A tyrosine near the amino terminus is the most distinctive residue of the binding site on MgrA, a MarR family transcriptional regulator from Natranaerovirga hydrolytica. Its ring offers a surface for packing and its hydroxyl a partner for hydrogen bonding, in a largely helical site that mixes hydrophobic patches with charged side chains. A helical minibinder of 68 residues was varied against this site, and each mutant was compared with the running best. All structures, and every gain, loss or tie described here, were estimated by computation rather than measured.

Target sequence: MRLVYLALEKGKNKHFEKYNVTSSQGDVLFFLYCNKENQSINQKYIEEHLHLANPTVTGILKRLEEKGFIKRIKSKKDARNKIIKLTQLSYDFFEEVLKLKTDVEKMMLSGMDEEEKKQFLILLNKVFENIVQC

Starting binder: SFLERKRRNQRKARAVSEAILDLADEIEEEAKRKGEDTKKTRKLIKLLKAMGVMIQLYGELALFFLHQ

Co-folded model of the target and the binder:
């Protein structure tokens, strides 16, 4: 494994440790962030899409709520159905992740002019789309 | 599942990144051995290294799911 891969993985893990978030808690937060436009996500939805057992998701959501990353709101249609919402703390958490991306891009592309940077990022994103679609 | 796709895409990104960085290393070693370290060759090596590192970064941060 190249030293750069190890450094990037450790940087991500350090970020999770700074916020006192376990890997499995981070996975749930990331799922919620990716699906933030779905305003009806409840615990069952998380269990089904992540293939996690009910007790596991219950414990994760309790910890995330205690830490202020989510809030659970009773549904008007069914008070037993609690809707999971991300808080501003969660958005701040992911903004720092995106800043890491930007900082590394700035470092790796240093010495390129603005037109070269623009074209490189356009081509990189096309390559990246091909990787995830295959 | 969501987590299975995340891990699969991370593995794909790592594999592609490793192939690109290995190619950059091979080109660099060949250029040094032959004494053909030109400006074009150095620029190519720099671009390949940047691409490999950034593909790995995107995979590590799971940016595939944010690019919808």
């Amino acid at each position: 494994m190249r030293l750069v891969y190890l450094a990037l993985e450790k940087g991500k893990n350090k970020h999770f440790e700074k916020y006192n978030v376990t890997s499995s808690q981070g996975d749930v937060l990331f799922f919620l962030y990716c699906n933030k436009e779905n305003q009806s996500i409840n615990q069952k939805y998380i269990e089904e899409h992540l293939h996690l057992a009910n007790p596991t998701v219950t414990g994760i959501l309790k910890r995330l709520e205690e830490k202020g990353f989510i809030k659970r709101i009773k549904s008007k249609k069914d008070a037993r159905n609690k809707i999971i919402k991300l808080t501003q703390l969660s958005y701040d958490f992911f903004e720092e992740v995106l800043k890491l991306k930007t900082d590394v891009e700035k470092m790796m592309l240093s010495g390129m002019d603005e037109e070269e940077k623009k074209q490189f990022l356009i081509l990189l994103n096309k390559v990246f789309e091909n990787i995830v679609q295959c | 599942s969501f987590l299975e796709r995340k891990r699969r895409n991370q593995r794909k990104a790592r594999a592609v990144s490793e192939a690109i960085l290995d190619l950059a290393d091979e080109i660099e070693e060949e250029a040094k051995r032959k004494g053909e370290d030109t400006k074009k060759t150095r620029k190519l090596i720099k671009l390949l290294k940047a691409m490999g590192v950034m593909i790995q970064l995107y995979g590590e941060l799971a940016l595939f799911f944010l690019h919808q």

In the starting model, the binder's first helix reached the target's Arg2, Tyr5, Asp27 and Phe30. Its second helix lay against hydrophobic target residues including Met108, Phe120 and Leu124, and a short third helix completed the interface. All replacements below were made in the binder.

## Position 54

The first mutant, p.Met54Phe, had a much lower predicted affinity than the starting design and was discarded. Met54, in the binder's second helix, had rested against the target's Glu105, Met108 and Leu124. The phenylalanine mutant could not be placed reliably, so its contacts were unknown. A rigid aromatic ring was probably too bulky for a space that had accommodated a flexible aliphatic chain.

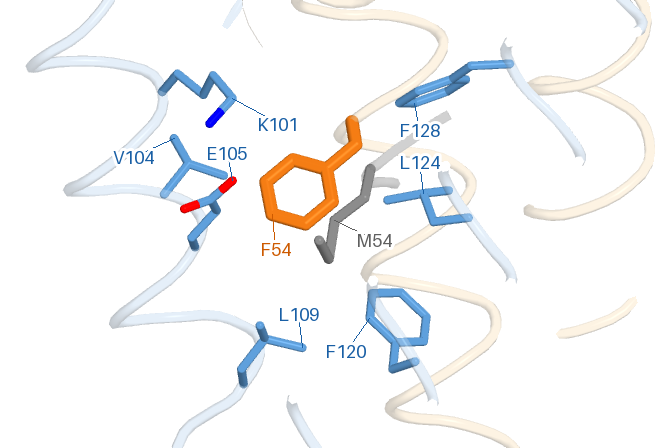
The p.Met54Phe replacement, with the old side chain in gray, the new one in orange and target residues, including Val104, Glu105, Phe120 and Leu124, in blue. Throughout, dashed lines are the polar contacts of just the one model drawn; the text goes by what most predictions agree on, which may be fewer bonds.

## Positions 50 and 63

With p.Ala50Trp/p.Leu63Tyr, predicted affinity was lower, and the starting design stayed. Ala50 had touched the target's Met108, and tryptophan extended this to Met1, Val4 and Met107. In the binder's third helix, Tyr63 found no stable partner, whereas leucine had met the target's Lys101. The binder's Lys12 and Lys46 also lost hydrogen bonds to the target backbone. The large indole may have gained its surface at the expense of its neighbors, although either replacement could have been responsible.

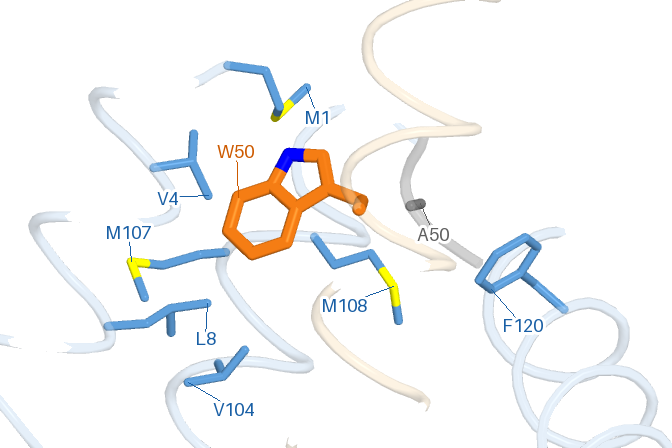
The p.Ala50Trp replacement beside target residues including Met1, Val4, Met107 and Met108.

## Positions 47 and 64

The mutant p.Leu47Asp/p.Phe64Tyr was lower in predicted affinity and was not kept. Leu47 had lain against the target's Met112 and Phe120, and Phe64 against its Phe128 and Val132. No dependable binding geometry emerged for the mutant. Both replacements brought polar groups to hydrophobic contacts, and burying a carboxylate at position 47 would be expected to be particularly costly.

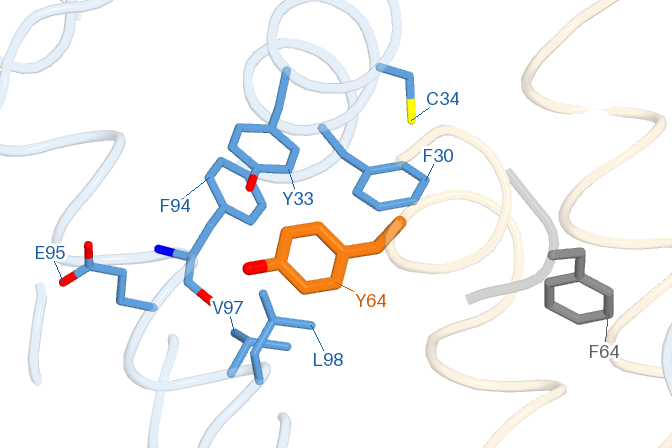
The p.Phe64Tyr replacement, laid onto the earlier design's pose, with target residues including Phe30, Tyr33, Phe94 and Val97.

## Positions 60 and 66

Predicted affinity was far lower for p.Glu60Met/p.Leu66Arg, which was set aside. The binder's Glu60 had formed a salt bridge with the target's Lys12, and Leu66 had leaned against the target's Phe30 and Tyr33. The mutant's placement was too uncertain to interpret. Methionine could not supply the negative charge, and arginine put a charge where a hydrocarbon had met aromatic rings, so each was a plausible cause.

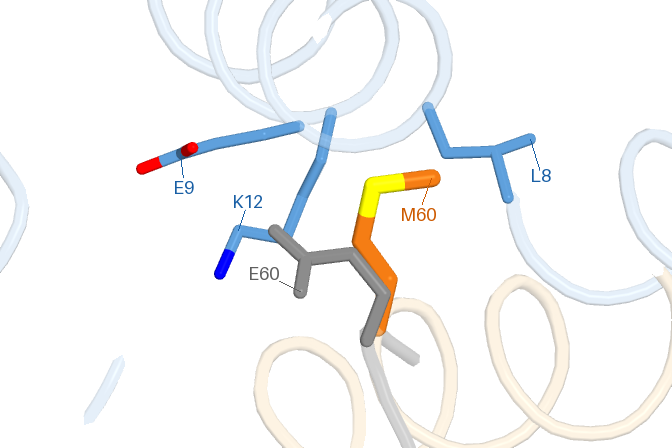
The p.Glu60Met replacement, laid onto the earlier design's pose, near the target's Leu8, Glu9 and Lys12.

## Positions 6 and 43

The pair p.Lys6Arg/p.Lys43Glu gave a higher predicted affinity and became the running best. Arg6, in the binder's first helix, kept the lysine's salt bridge to the target's Asp27 and added contact with Phe30. A flat guanidinium group suits such a place, since it can pair with a carboxylate while lying against a ring. Glu43, by contrast, gave up the salt bridge to the target's Glu116. Elsewhere, the binder's Glu18 gained a salt bridge to the target's Arg2, and Asn9 a hydrogen bond to the backbone of the target's Gln133. Arg6 seemed the likelier source of the gain, but it was not tested alone.

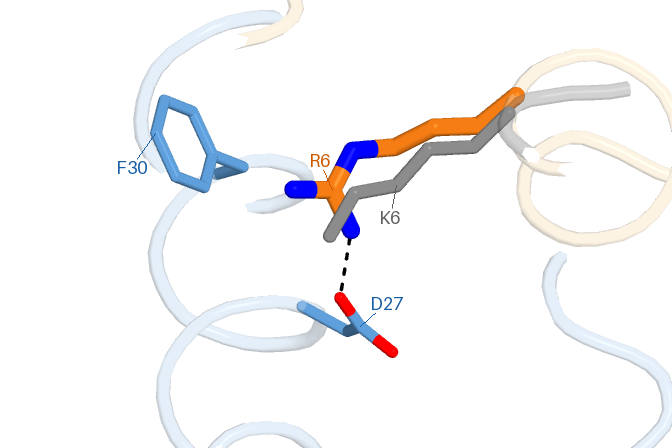
The p.Lys6Arg replacement beside the target's Asp27 and Phe30.

## Positions 2, 12, 55 and 61

For p.Phe2Met/p.Lys12Met/p.Ile55Ala/p.Leu61Gly, predicted affinity was much lower, and none of the replacements was retained. The binder's Phe2 had nestled among the target's Phe30, Phe31, Cys34 and Leu50, and its Lys12 had hydrogen-bonded to the target's Gln133. Ile55 had met the target's Leu124 and Ile131, and Leu61 its Val97 and Leu100. The mutant yielded no trustworthy complex. Removing hydrophobic bulk at several places, along with a hydrogen bond donor, probably cost too much, but the individual shares were unknown.

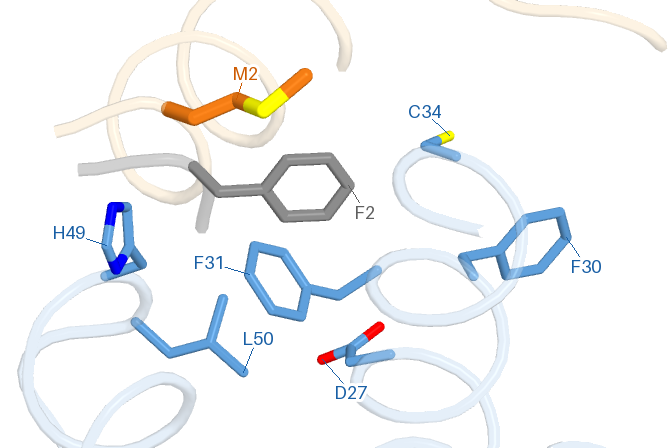
The p.Phe2Met replacement, laid onto the earlier design's pose, with target residues including Phe30, Phe31, Cys34 and Leu50.

## Position 14

On its own, p.Arg14Gln had a lower predicted affinity and was rejected. The binder's Arg14 had lain against the target's Tyr5, while glutamine made no lasting contact. This suggested that the ring was better served by arginine's reach and positive charge. Contacts of the distant third helix also changed, with the binder's Phe64 leaving the target's Phe128 and Val132, for no evident local reason.

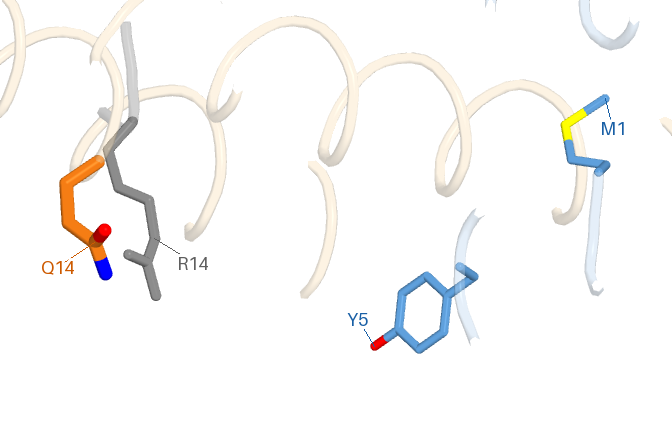
The p.Arg14Gln replacement near the target's Met1 and Tyr5.

## Positions 9 and 46

The mutant p.Asn9Ser/p.Lys46Gln showed a far lower predicted affinity, leaving the running best unchanged. Asn9 had touched the target's Val132 and hydrogen-bonded to the backbone of Gln133, whereas serine bonded to the backbone of Ile131. Gln46 lost the lysine's hydrogen bond to the backbone of the target's Ser110. The binder also shifted, and its first residues lost contacts with the target's His49 and His51. The longer original side chains may have helped to hold it in register.

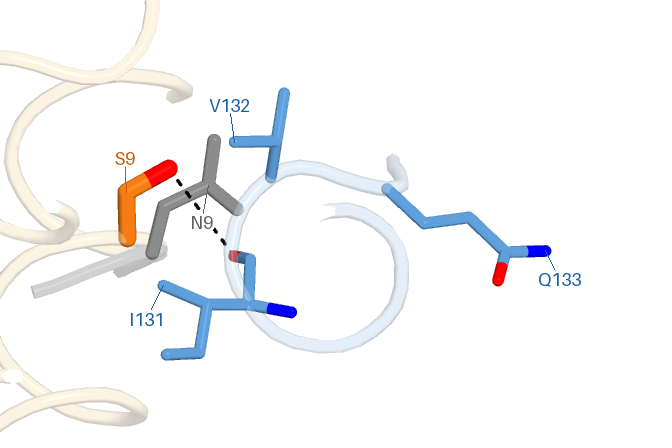
The p.Asn9Ser replacement beside the target's Ile131, Val132 and Gln133.

## Positions 14 and 51

Combining p.Arg14Asn/p.Met51His left predicted affinity much lower, and the mutant was dropped. Arg14 had contacted the target's Tyr5, and Met51 its Phe120 and Leu124. The new contacts could not be established with confidence. Asparagine is shorter still than the glutamine already tried at position 14, and histidine presented a polar ring to a hydrophobic surface, so both may have contributed.

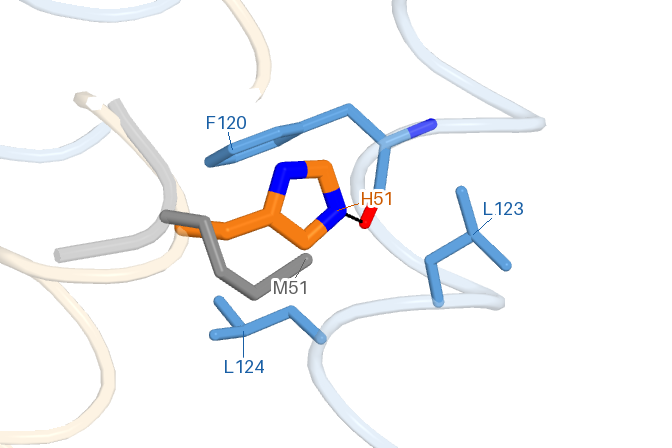
The p.Met51His replacement near the target's Phe120, Leu123 and Leu124.

## Positions 7 and 14

A far lower predicted affinity followed p.Arg7Met/p.Arg14Ala, and neither replacement was kept. The binder's Arg7 had only grazed the target's Asp27, while Arg14 had met its Tyr5. The mutant had no well-defined position on the target. The result agreed with the earlier losses at position 14, although removing a positive charge near Asp27 may have added to it.

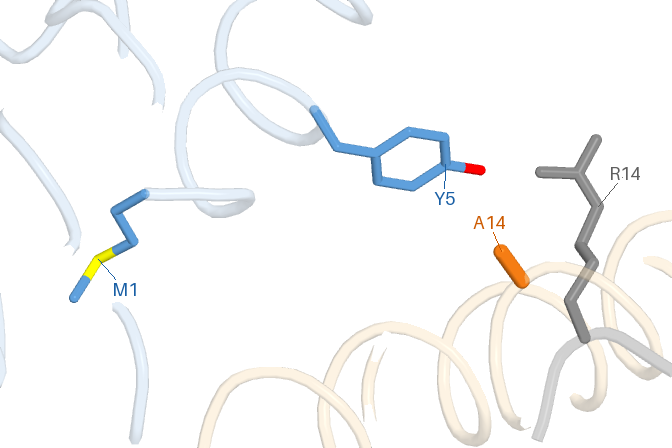
The p.Arg14Ala replacement near the target's Met1 and Tyr5.

## Positions 2 and 50

In p.Phe2Arg/p.Ala50Ser, predicted affinity was much lower than in the running best, which therefore stood. Phe2 had occupied the patch around the target's Phe30, Phe31 and Leu50, and the binder's Ala50 had faced the target's Met108 and Phe120. No reliable arrangement was found for the mutant. A charge and a hydroxyl would both be expected to fit these nonpolar surroundings poorly.

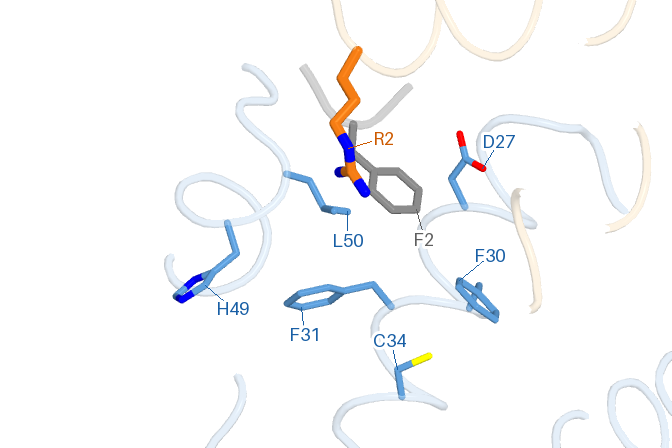
The p.Phe2Arg replacement with target residues including Phe30, Phe31, Cys34 and Leu50.

## Position 18

The single replacement p.Glu18Leu gave a lower predicted affinity and was not adopted. The binder's Glu18 had formed a salt bridge with the target's Arg2 and had also contacted Tyr5. Leucine engaged neither consistently, and the neighboring Ser17 lost its hydrogen bond to the target's Tyr5. The glutamate apparently supported a polar network that a hydrophobic side chain could not maintain.

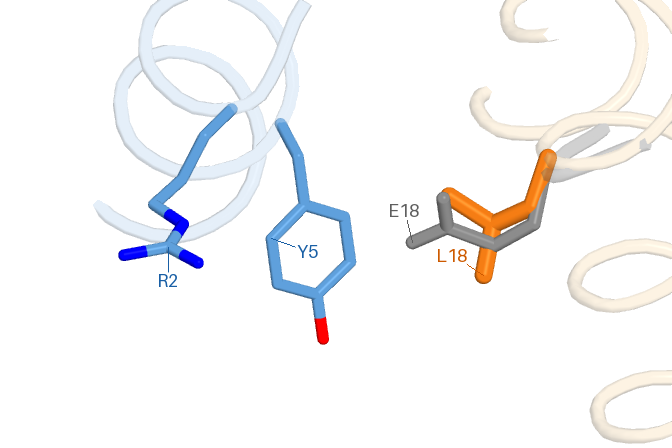
The p.Glu18Leu replacement beside the target's Arg2 and Tyr5.

## Position 22

Predicted affinity was also lower with p.Asp22Gln, which was discarded. The binder's Asp22 had paired with the target's Arg2, whereas glutamine merely brushed Met1. Farther away, the binder's Phe2 and Asn9 lost hydrogen bonds to the target backbone. Since glutamine is polar but neutral, this result and that at position 18 suggested that the target's Arg2 favored negative charge in particular.

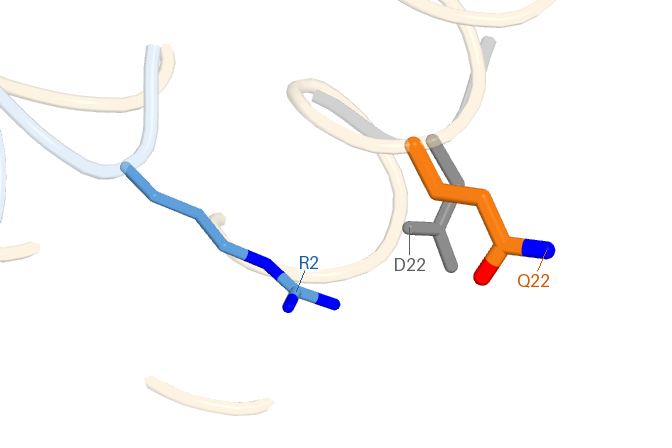
The p.Asp22Gln replacement near the target's Arg2.

## Position 54 with leucine

The mutant p.Met54Leu had a higher predicted affinity and took over as the running best. Leucine retained the methionine's contacts with the target's Glu105, Met108 and Leu124, gave up Phe120, and reached Val104 and Leu109. As the only replacement, it accounted for the gain. Taken with the phenylalanine result, this suggested a pocket suited to a medium-sized aliphatic side chain. Leucine's lower flexibility may also have helped.

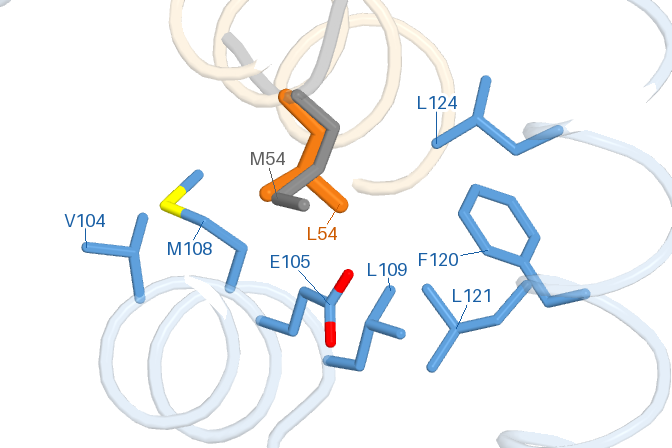
The p.Met54Leu replacement among target residues including Val104, Glu105, Met108, Leu109 and Leu124.

## Positions 12, 54, 58 and 67

With p.Lys12Ile/p.Leu54Val/p.Tyr58Asn/p.His67Thr, predicted affinity was far lower, and the running best was retained. Ile12 could not keep the lysine's hydrogen bond to the backbone of the target's Cys134, and Val54 no longer reached the target's Leu109 or Leu124. Tyr58 had lain among the target's Lys101, Leu124 and Phe128 while hydrogen-bonding to Glu105, but asparagine kept only Phe128. Thr67 lost the histidine's hydrogen bond to the target's Glu129. The binder moved, shedding contacts with the target's Arg2 and Tyr5. The smaller side chains probably underfilled the central interface, though no single replacement could be blamed.

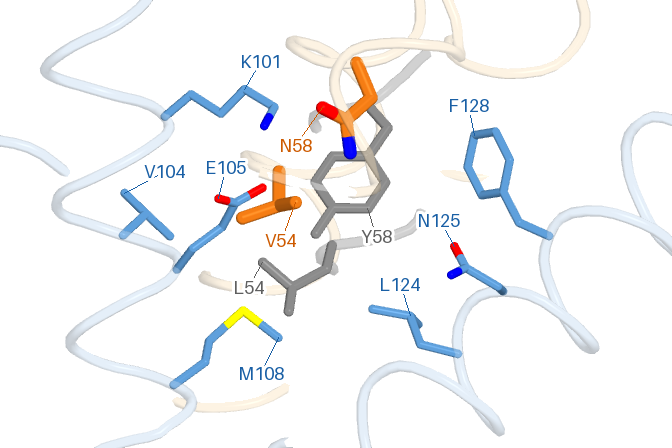
The p.Leu54Val and p.Tyr58Asn replacements with target residues including Lys101, Glu105, Leu124 and Phe128.

## Positions 2, 43, 51 and 63

Predicted affinity was higher for p.Phe2Trp/p.Glu43Arg/p.Met51Ala/p.Leu63Asp, and all four replacements were carried forward. Trp2 kept contact with the target's Phe31 and Leu50, as well as the backbone hydrogen bond to His49, and exchanged Cys34 for Phe30. Arg43 restored the salt bridge to the target's Glu116. Ala51 made only slight contact with the target's Phe120 and Leu124, and Asp63 left its Lys101 to skim Cys34. The binder's Arg7 also gained a salt bridge to the target's Asp27. The larger ring and the recovered charge pair were plausible sources of the gain, but neither was isolated.

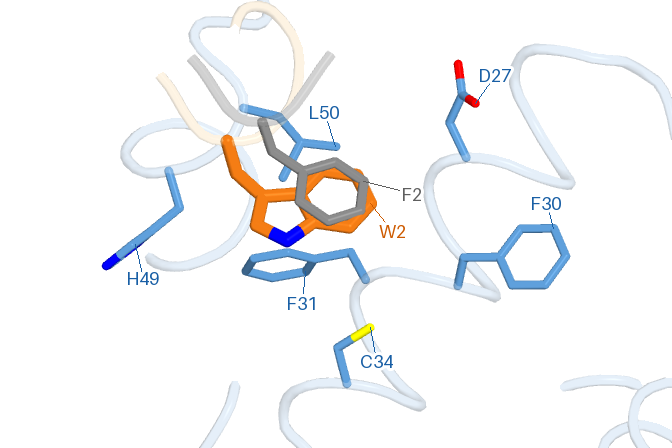
The p.Phe2Trp replacement with target residues including Phe30, Phe31, His49 and Leu50.

## Positions 61 and 62

The pair p.Leu61Ala/p.Ala62Gly was higher in predicted affinity and became the running best. These residues lay where the binder's second helix turned toward its third. Leu61 had touched the target's Val97, whereas alanine met Phe30, and Gly62 kept only a trace of the alanine's contact with the target's Phe128. The binder's Phe65 now reached the target's Val97, and Arg6 regained Phe30, which it had lost in the preceding step. A smaller, more flexible turn may have let neighboring residues settle, although the contacts did not fully explain the gain.

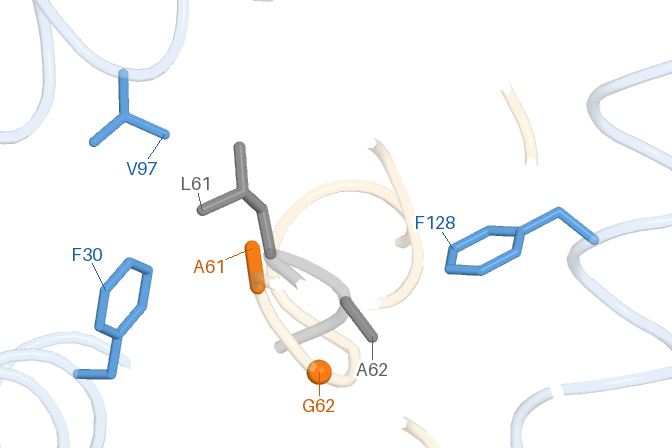
The p.Leu61Ala and p.Ala62Gly replacements near the target's Phe30, Val97 and Phe128.

## Positions 4 and 13

The mutant p.Glu4Ala/p.Ala13Ser left predicted affinity essentially unchanged and was not adopted. Glu4 had made marginal contact with the target's His51, which alanine lost. Ala13 had grazed the target's Ile131, and serine extended this faintly to Phe128 and Val132. The binder's Lys12 lost its hydrogen bond to the backbone of the target's Ile131. Both replaced positions appeared peripheral to the interface.

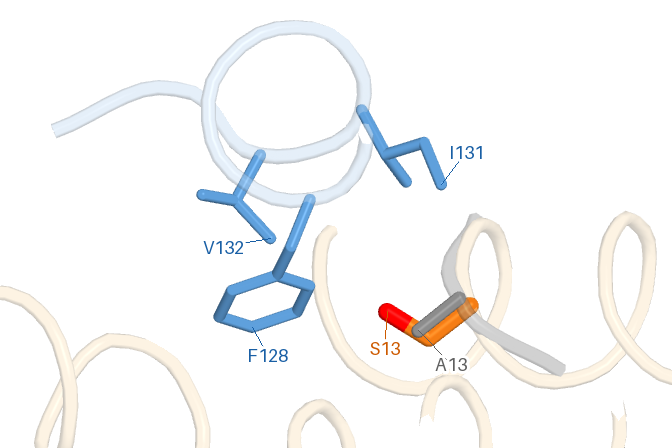
The p.Ala13Ser replacement near the target's Phe128, Ile131 and Val132.

## The resulting design

The best design overall differed from the start by p.Phe2Trp/p.Lys6Arg/p.Lys43Arg/p.Met51Ala/p.Met54Leu/p.Leu61Ala/p.Ala62Gly/p.Leu63Asp. Its predicted affinity was far higher than that of the starting binder, and its interface was modelled with confidence.

Final binder: SWLERRRRNQRKARAVSEAILDLADEIEEEAKRKGEDTKKTRRLIKLLKAAGVLIQLYGEAGDFFLHQ

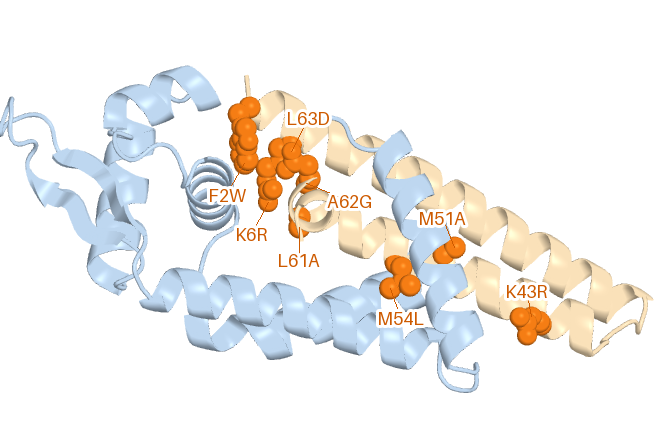
The whole final complex, with the target in pale blue, the binder in pale orange and the side chains that differ from the start as orange spheres.

At the center of the interface, the predictions favored a medium-sized aliphatic residue at binder position 54, with leucine preferred to methionine and phenylalanine strongly disfavored. Single replacements also supported arginine at position 14, against the target's Tyr5, and acidic residues at positions 18 and 22, facing its Arg2.

The remaining preferences were less certain, because they came from combined replacements. The better-predicted designs had a large aromatic residue at position 2, beside the target's Phe30 and Phe31, and basic residues at positions 6, 7 and 43, opposite its Asp27 and Glu116. They kept hydrophobic side chains at 47 and 55, tyrosine at 58, glutamate at 60 against the target's Lys12, and Asn9 and Lys46 for hydrogen bonds to the target backbone. Small residues served at 50, 51, 61 and 62. Overall, the predictions argued against crowding or underfilling the central pocket, neutralizing the acids around the target's Arg2, and presenting polar or charged groups to the hydrophobic surfaces around its Phe31 and Phe120.